The target is bacterial ribosome-binding factor A: MPSKLRLTKIGDRFRQELSEMLVKQEIHDPRLFGVTITEVKVDRELAFASIYVSALEGNTRSKEILKGFESASSFIRKILSERIELRSFPRLRFFWDPTPERVDRIEKLFSQIQQQESDEKPTAESNKENKIDE

The starting antibody Fv, numbered sequentially along each chain, is: VH: EVKLEESGAELVRPGASVTLSCAASGYDFTDSILHWVKQPPVGGLEWIGTLFVDSGLQAYNQNFKGRATLTADKSSSTAYMELRSLTSEDSAVYYCTRDVINSTAGGMHTYLGYWGQGTSVTVSS VL: DIQMTQSPSSLSASLGGKVTITCQSSQDINKYLGWYQHKPGKGPRLLIHYASKLEPDIPSRFSGSGSGRDYSFSISNLEPEDTATYYCLQLKSEPYTFGAGTKLELK

Here is the predicted structure of the unmutated complex.
Amino acid sequence: MPSKLRLTKIGDRFRQELSEMLVKQEIHDPRLFGVTITEVKVDRELAFASIYVSALEGNTRSKEILKGFESASSFIRKILSERIELRSFPRLRFFWDPTPERVDRIEKLFSQIQQQESDEKPTAESNKENKIDE
Amino acid sequence: EVKLEESGAELVRPGASVTLSCAASGYDFTDSILHWVKQPPVGGLEWIGTLFVDSGLQAYNQNFKGRATLTADKSSSTAYMELRSLTSEDSAVYYCTRDVINSTAGGMHTYLGYWGQGTSVTVSS
Amino acid sequence: DIQMTQSPSSLSASLGGKVTITCQSSQDINKYLGWYQHKPGKGPRLLIHYASKLEPDIPSRFSGSGSGRDYSFSISNLEPEDTATYYCLQLKSEPYTFGAGTKLELK
């Protein structure tokens, strides 16, 4: 049985290899363009690899992205098994990860609060709103 | 049998807009990816854009961005392209085509496997 | 953007003969290329996808090959119905781009 540290390293290797496949378009499915692999968790018995995914467009794409990965699952497993040597190669499961979308939204709100505080301190000589538009 | 049936010929004036339709049958329209392609009277084919019917995600050739809008009505299984601010250079035959995703042990790739018959658009003053 | 350089622009060939059309991409397109037949008044017809995979109803006298940036398409045992314009299309990345086309005429 692999140790917890070894399982983490296996998961990181899956994430690295799968991310490279997406960047190089070795999985040529338009539903999977612009997708990020956020985490891979491999169980202790090497029966399953749980692959967590996200996209910049957020949850509106989640259904179509997961369908794309399910369609590509056998191909992905074949390629990963050629690149990652394991005594038993796990079956792949794909899940949507909303975490990057939530973090981005929080950072956007924080940036808006910072902007608002800055705009509320005009100098006595400044009376213009700061805008760029055409 | 997969079919893409496009709307009939259009005669329009410069500066106007036109909306072309592509009625799909014989497959699950809601999971489809559709492209639109322009064939001018002289010259080759030009890709206009892609619509992901499920998510509503759109991608456009820069030559058409801001002038073309791709939409779909899932309930009628019909895709639409609106083309605005028409000029004589927009006179062409316009095709809708379905992207097919092939997943086999030999590879994973896409292709434009099904095409409509085309819609002729004539822009004249 | 990926340019597709298709040659020749036109061909004249005899019945029963063989012709070869080429497409060169400006970048590696990893076989994400299709070959299409286009006849006036009809929509394009896919003949070959993924550079070499023949569509089910297309006769085996049509063939394609290539990888990387260099692709070719051949028709053997030419028949009168093969008179058409032929295009390659890359689907590697947006904007998707066609070759300029090759008009084939049978004499």
């Amino acid at each position: 049985m692999p140790s917890k540290l070894r399982l983490t390293k296996i998961g990181d290797r899956f994430r690295q290899e799968l991310s490279e496949m997406l960047v190089k378009q070795e999985i040529h499915d338009p539903r999977l363009f612009g997708v990020t692999i956020t985490e891979v968790k491999v169980d202790r018995e090497l029966a399953f690899a749980s692959i967590y995914v996200s996209a910049l467009e957020g949850n509106t794409r989640s259904k179509e992205i997961l369908k794309g990965f399910e369609s590509a699952s056998s191909f992905i497993r074949k390629i990963l098994s050629e690149r990652i040597e394991l005594r038993s190669f796990p079956r792949l499961r794909f899940f949507w990860d909303p975490t990057p979308e939530r973090v981005d939204r929080i950072e956007k709100l924080f940036s808006q609060i910072q902007q608002q505080e800055s705009d509320e301190k005009p100098t006595a000589e400044s009376n213009k709103e700061n805008k760029i538009d055409e | 049998e997969v079919k893409l049936e496009e709307s009939g010929a259009e005669l329009v004036r410069p500066g106007a807009s036109v909306t072309l339709s592509c009625a799909a049958s014989g497959y699950d329209f809601t999971d489809s990816i559709l492209h639109w392609v322009k064939q001018p009277p002289v010259g080759g084919l030009e890709w206009i854009g892609t619509l992901f019917v499920d998510s509503g995600l759109q991608a456009y050739n820069q030559n058409f961005k801001g002038r073309a809008t791709l939409t779909a009505d899932k309930s009628s299984s019909t895709a639409y392209m609106e083309l605005r601010s028409l000029t004589s250079e927009d006179s062409a035959v316009y095709y809708c085509t379905r992207d097919v995703i092939n997943s086999t042990a030999g590879g994973m790739h896409t292709y434009l496997g099904y095409w409509g018959q085309g819609t002729s658009v004539t822009v004249s003053s | 953007d990926i340019q597709m350089t298709q040659s020749p622009s036109s061909l004249s060939a005899s019945l029963g003969g063989k012709v070869t059309i080429t497409c060169q991409s400006s970048q590696d397109i990893n076989k994400y290329l299709g070959w299409y037949q286009h006849k006036p008044g009809k929509g394009p017809r896919l003949l070959i996808h993924y550079a070499s995979k023949l569509e089910p109803d297309i006769p085996s006298r049509f063939s394609g090959s290539g990888s990387g940036r260099d692709y070719s398409f051949s028709i053997s045992n030419l028949e009168p119905e093969d008179t058409a314009t032929y295009y390659c299309l890359q689907l590697k990345s947006e904007p998707y781009t066609f070759g300029a086309g090759t008009k084939l005429e049978l004499k």

Every structure and binding outcome here comes from computation, with nothing measured by experiment.

The first step makes heavy S103D in CDR-H3, where the serine hydrogen-bonds to the backbone of target S71. The variant is expected to be a much weaker binder than the starting design, which remains the reference. It has no reliable predicted pose. A charged carboxylate is probably a poor substitute for a small hydroxyl so close to the target's helix.

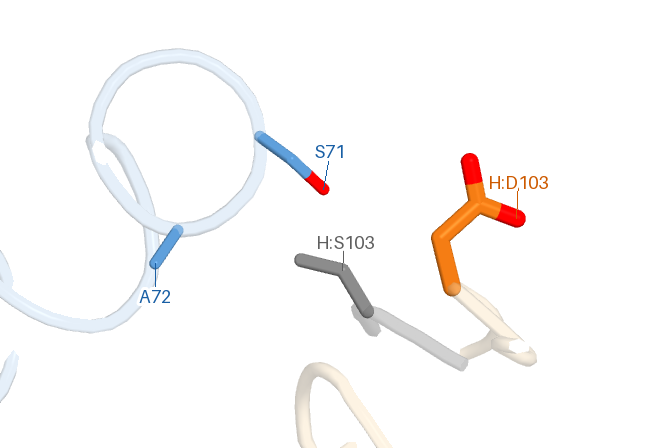
Heavy S103D is laid onto the reference pose near target S71 and A72, with the old side chain gray, the new one orange and target residues blue. In every panel, a dashed line is a polar contact in that particular model; the text counts only contacts that most of the models share.

Heavy I101V shortens a CDR-H3 side chain that rests against target D29, P30 and R31. The modelled interaction gets far weaker, and the binder cannot be placed with confidence. Valine lacks only one carbon, so the fit here may depend on isoleucine's full reach.

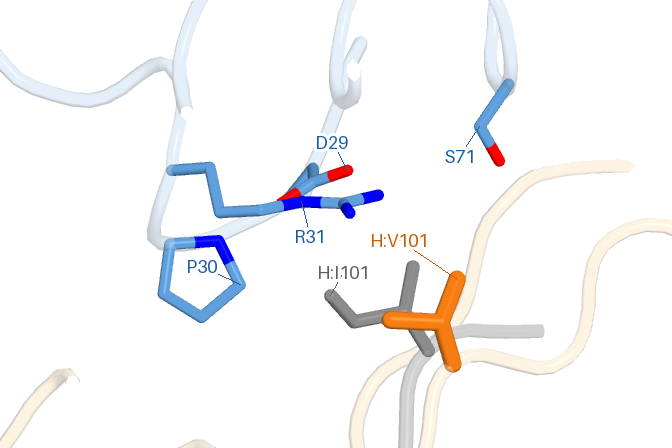
Heavy I101V is overlaid on the reference pose with target D29, P30, R31 and S71.

Heavy L57Y and heavy T110V come together. The leucine, in CDR-H2, lies against target R61, and the threonine, in CDR-H3, against target H28 and P30. A much weaker binder is predicted, with no dependable pose. Either the added aromatic bulk or the lost threonine hydroxyl could be responsible.

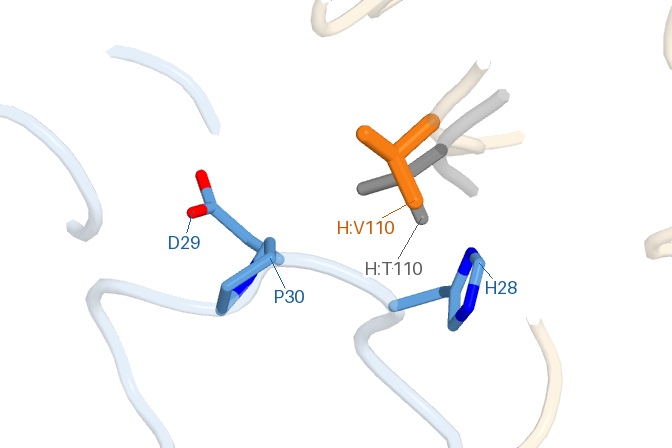
Heavy T110V is shown with target H28, D29 and P30.

Heavy S103I returns to the serine that bonds to the backbone of target S71. The modelled interaction becomes far weaker, and the pose is uncertain. Since neither aspartate nor isoleucine is tolerated, the site seems to need a small side chain that can donate a hydrogen bond.

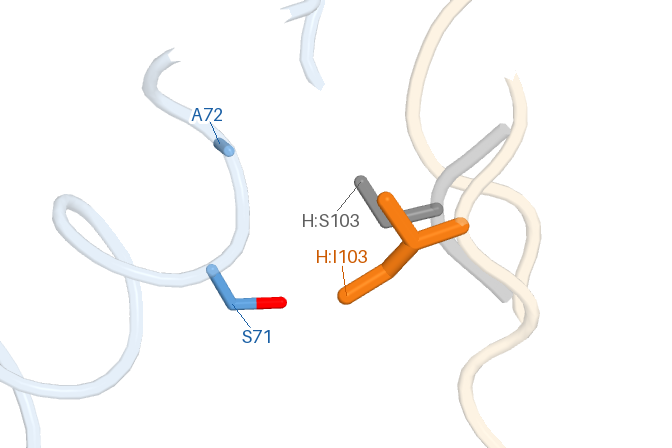
Heavy S103I is superimposed on the reference pose beside target S71 and A72.

In CDR-H2, heavy D54L replaces an aspartate that only grazes target K63, E64 and K67. This design is expected to be a stronger binder and becomes the reference. The leucine settles against target K63 and E64. It likely covers the nonpolar stems of these long side chains while removing a negative charge near the glutamate.

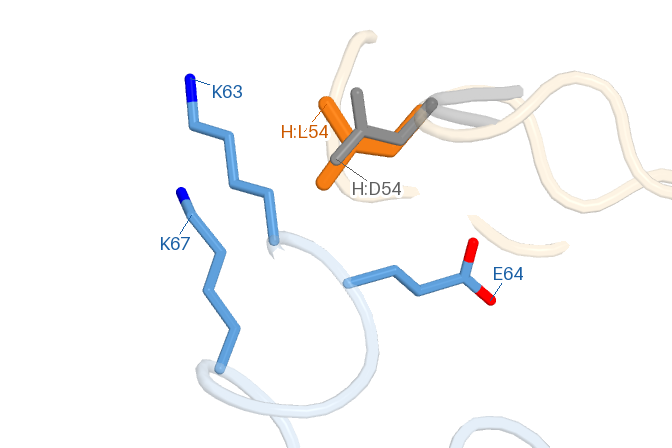
Heavy D54L is shown with target K63, E64 and K67.

Heavy I101R puts a long, charged side chain where isoleucine meets target D29, P30 and R31. The modelled interaction gets much weaker, and no trustworthy pose emerges. Arginine could in principle pair with target D29, but it would also approach target R31. Taken with the valine result, this suggests a need for isoleucine's particular nonpolar shape.

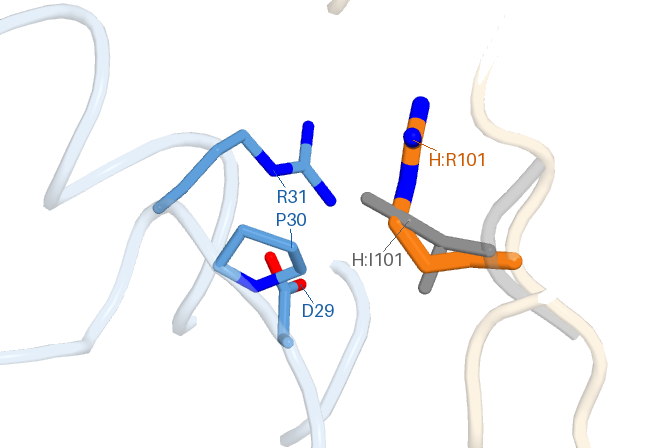
Heavy I101R is laid onto the reference pose with target D29, P30 and R31.

Heavy D99L changes a CDR-H3 aspartate that makes only glancing contact with target P30. The modelled interaction gets stronger, making this the new reference. Leucine now sits against the proline, while heavy I33, I101 and T110 lose their contact with it, and heavy A105 reaches target S74. A hydrocarbon side chain plausibly suits the proline ring better than a carboxylate does.

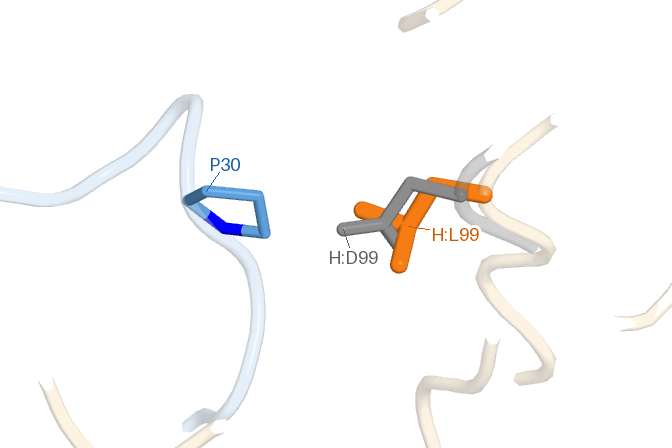
Heavy D99L is shown beside target P30.

Heavy T110L replaces a threonine that now both touches and hydrogen-bonds to target H28. The result is expected to be a weaker binder, so the threonine stays. Leucine contacts target H28 and P30 but cannot keep the side-chain hydrogen bond. The light chain's contacts shift too: the light K92 backbone bonds to target H28, while light K92 loses its packing and light Y32 its hydrogen bond at target Q25. The added nonpolar contact apparently does not repay these losses.

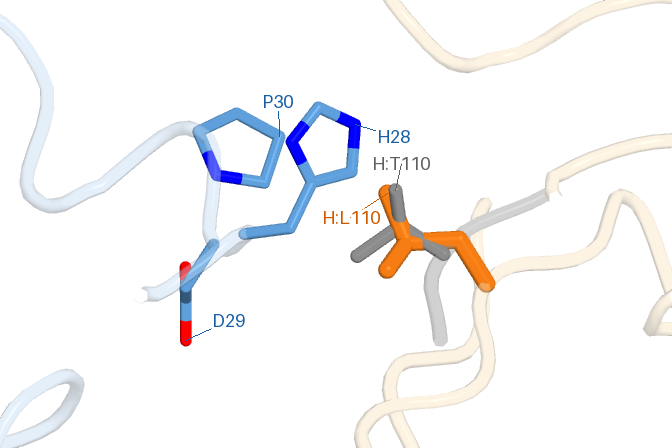
Heavy T110L is shown with target H28, D29 and P30.

The next step combines heavy L99P, heavy T110P and light Y32G. The leucine covers target P30 and the threonine bonds to target H28. The tyrosine, in CDR-L1, lies against target H28 and bonds to the backbone of target Q25. The modelled interaction gets far weaker, with no convincing pose. The prolines may distort CDR-H3, and glycine removes the tyrosine's ring and hydroxyl, but these effects cannot be separated.

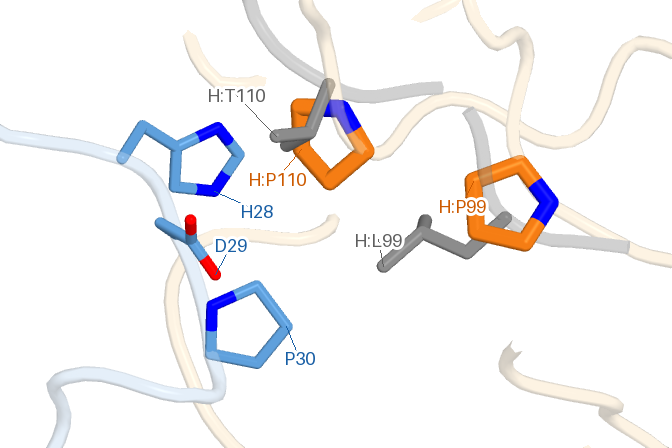
Heavy T110P and L99P are overlaid on the reference pose with target H28, D29 and P30.

Heavy T104S trims a methyl group from a CDR-H3 residue that just brushes target F75. The modelled interaction is essentially unchanged, and the reference keeps its threonine. Serine is equally marginal to the interface, so the methyl probably contributes little.

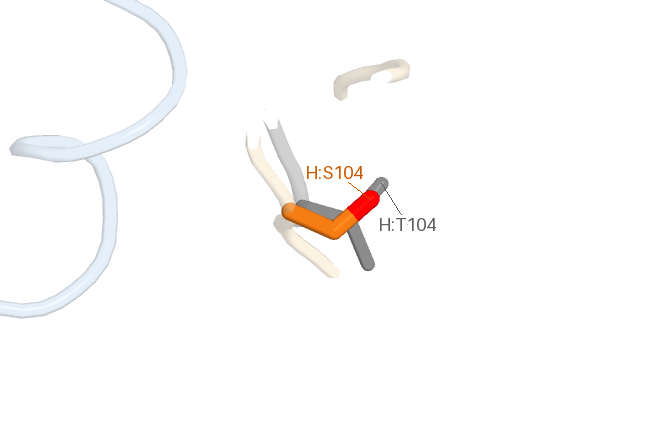
Heavy T104S is shown, with no target residue near enough to draw.

Heavy S55R alters a CDR-H2 serine that hydrogen-bonds to target E64 through both backbone and side chain. The variant is expected to be a much weaker binder. Arginine keeps the backbone bond and leans on target K63 and E64, but loses the side-chain bond and forms no salt bridge. Heavy T110 gains a bond to the backbone of target H28, while heavy D31 loses its packing against target K67 and heavy A105 leaves target S74. The short hydroxyl seems better placed for the glutamate than a long, oppositely charged group.

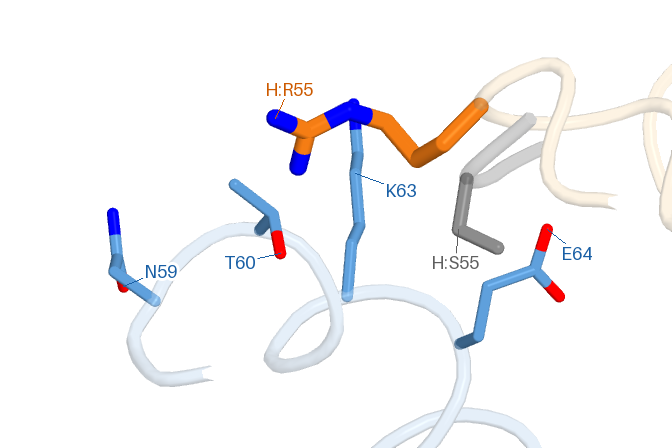
Heavy S55R is shown with target N59, T60, K63 and E64.

Heavy M108V is made with light S93N and light E94Q. The CDR-H3 methionine contacts target I27, H28, D29, A72 and F75, while neither CDR-L3 residue touches the target consistently. The modelled interaction strengthens, and all three mutations enter the reference. Valine keeps the methionine's partners, light N93 hydrogen-bonds to target Q25, and light Q94 stays out of contact. Heavy S103 now bonds to the side chain of target S71 instead of its backbone, and heavy A105 loses target S74. A more rigid side chain in this largely nonpolar patch or the new polar contact could help, though no mutation is tested alone.

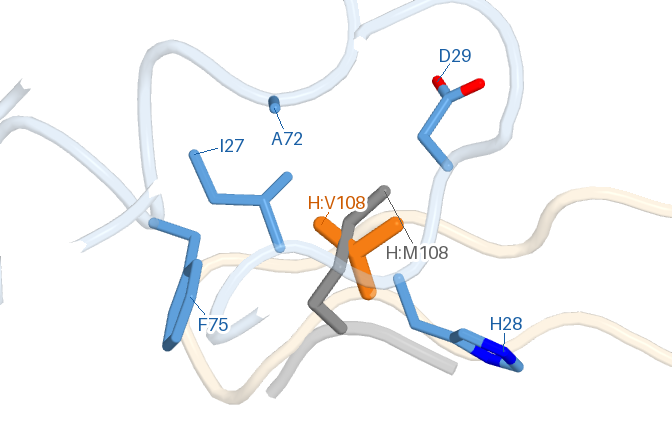
Heavy M108V is shown among target I27, H28, D29, A72 and F75.

Heavy N102Y and heavy Y111G change CDR-H3 residues that have no persistent target contact. The pair is expected to give a stronger binder and is carried forward as the reference. Neither new residue engages the target. Heavy I33 regains target P30 and light Y32 gains packing against target Q25, while heavy I101 leaves target R31 and the light N93 hydrogen bond disappears. These contacts do not clearly explain the gain, which may come from altered loop shape.

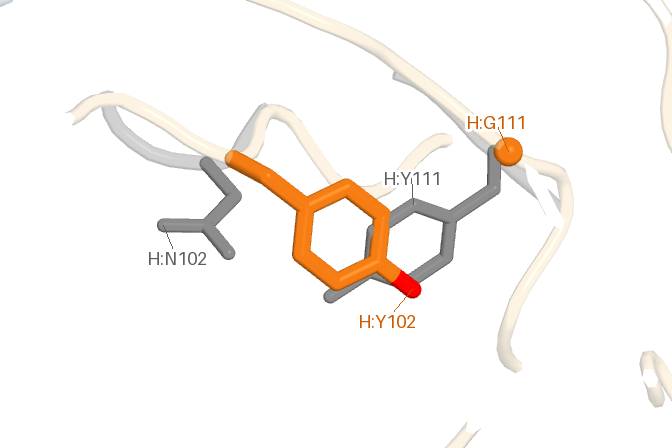
Heavy N102Y and Y111G are shown, with no target residue close enough to include.

Another step joins heavy L54A, L99P and V108L. Heavy L54 lies along target K63, E64 and K67, and heavy L99 against target P30. Heavy V108 meets target I27, A72 and F75 and shares a backbone hydrogen bond with target H28. The modelled interaction is far weaker, and the pose is unresolved. Lost coverage from alanine, loop strain from proline and a poorer fit from leucine are all possible causes.

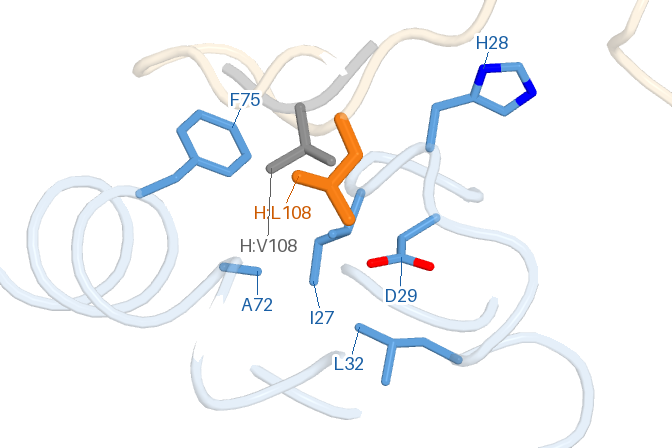
Heavy V108L is laid onto the reference pose with target I27, H28, D29, L32, A72 and F75.

Light Y32E replaces the tyrosine that rests against target Q25 and H28 and bonds to the former's backbone. This is expected to be a much weaker binder, and it finds no reliable placement. Glutamate offers neither a ring nor a hydroxyl donor, and its charge may be unwelcome near target E26.

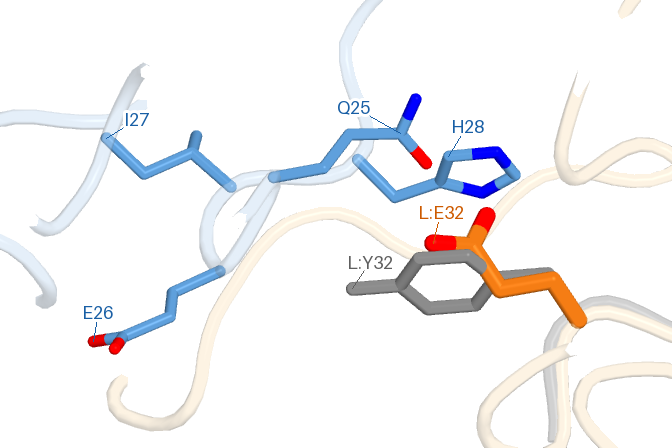
Light Y32E is overlaid on the reference pose with target Q25, E26, I27 and H28.

Heavy F52N is combined with light L91H and light K92L. The CDR-H2 phenylalanine spans target P30, R31 and E64, while the backbones of light L91 and K92 bond to target H28 and Q25, respectively. The modelled interaction weakens greatly, leaving no credible pose. Losing the broad aromatic surface is a plausible cause, but the light mutations might also displace CDR-L3.

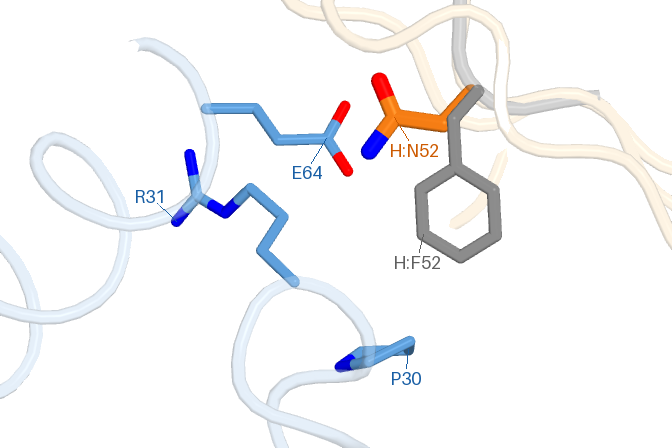
Heavy F52N is superimposed on the reference pose with target P30, R31 and E64.

Heavy L57K comes with heavy H109Q. The leucine lies against target R61, and the CDR-H3 histidine only skims target H28. A far weaker binder is expected, with no secure pose. Lysine could be repelled by the arginine, although heavy position 57 is never changed alone and the glutamine may share the blame.

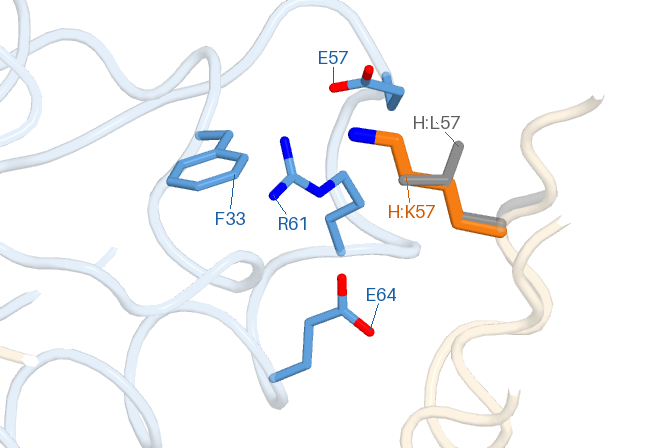
Heavy L57K is laid onto the reference pose with target F33, E57, R61 and E64.

The best design carries heavy D54L, D99L, N102Y, M108V and Y111G, plus light S93N and E94Q. It has a confidently modelled interface and is expected to be a much stronger binder than the start.

Its sequence is: VH: EVKLEESGAELVRPGASVTLSCAASGYDFTDSILHWVKQPPVGGLEWIGTLFVLSGLQAYNQNFKGRATLTADKSSSTAYMELRSLTSEDSAVYYCTRLVIYSTAGGVHTGLGYWGQGTSVTVSS VL: DIQMTQSPSSLSASLGGKVTITCQSSQDINKYLGWYQHKPGKGPRLLIHYASKLEPDIPSRFSGSGSGRDYSFSISNLEPEDTATYYCLQLKNQPYTFGAGTKLELK

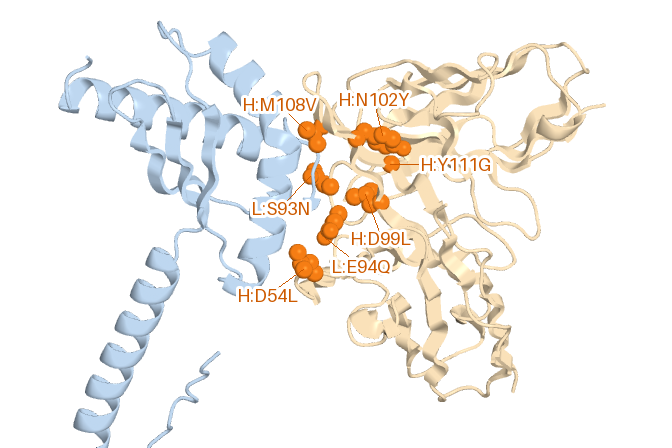
The final complex has the target in pale blue and the binder in pale orange, with side chains that differ from the start as orange spheres.

The predictions favor nonpolar cover for the target's stretch from I27 to R31 and its neighboring helix. Heavy L99, I33 and F52 surround target P30, heavy I101 meets target D29, and heavy V108 sits against target I27, A72 and F75. Even the charged target patch of R61, K63, E64 and K67 takes leucines, at heavy 54 and 57, alongside a salt bridge from heavy D31 to target K67. The clearest single gains come from replacing marginally engaged aspartates with leucine at heavy 54 and 99.

The predictions also favor keeping the hydroxyls: heavy S55 for target E64, heavy S103 for target S71, heavy T110 for target H28, and light Y32 for the target Q25 backbone. Backbone bonds from heavy V108 and light L91 and K92 complete the hold on target H28 and Q25. They argue against charge or extra bulk at the small hydroxyl sites, shortening or charging heavy I101, and losing the light Y32 ring. Prolines in CDR-H3 and replacements of heavy F52 or L57 also warrant caution, though that evidence comes only from combined mutations.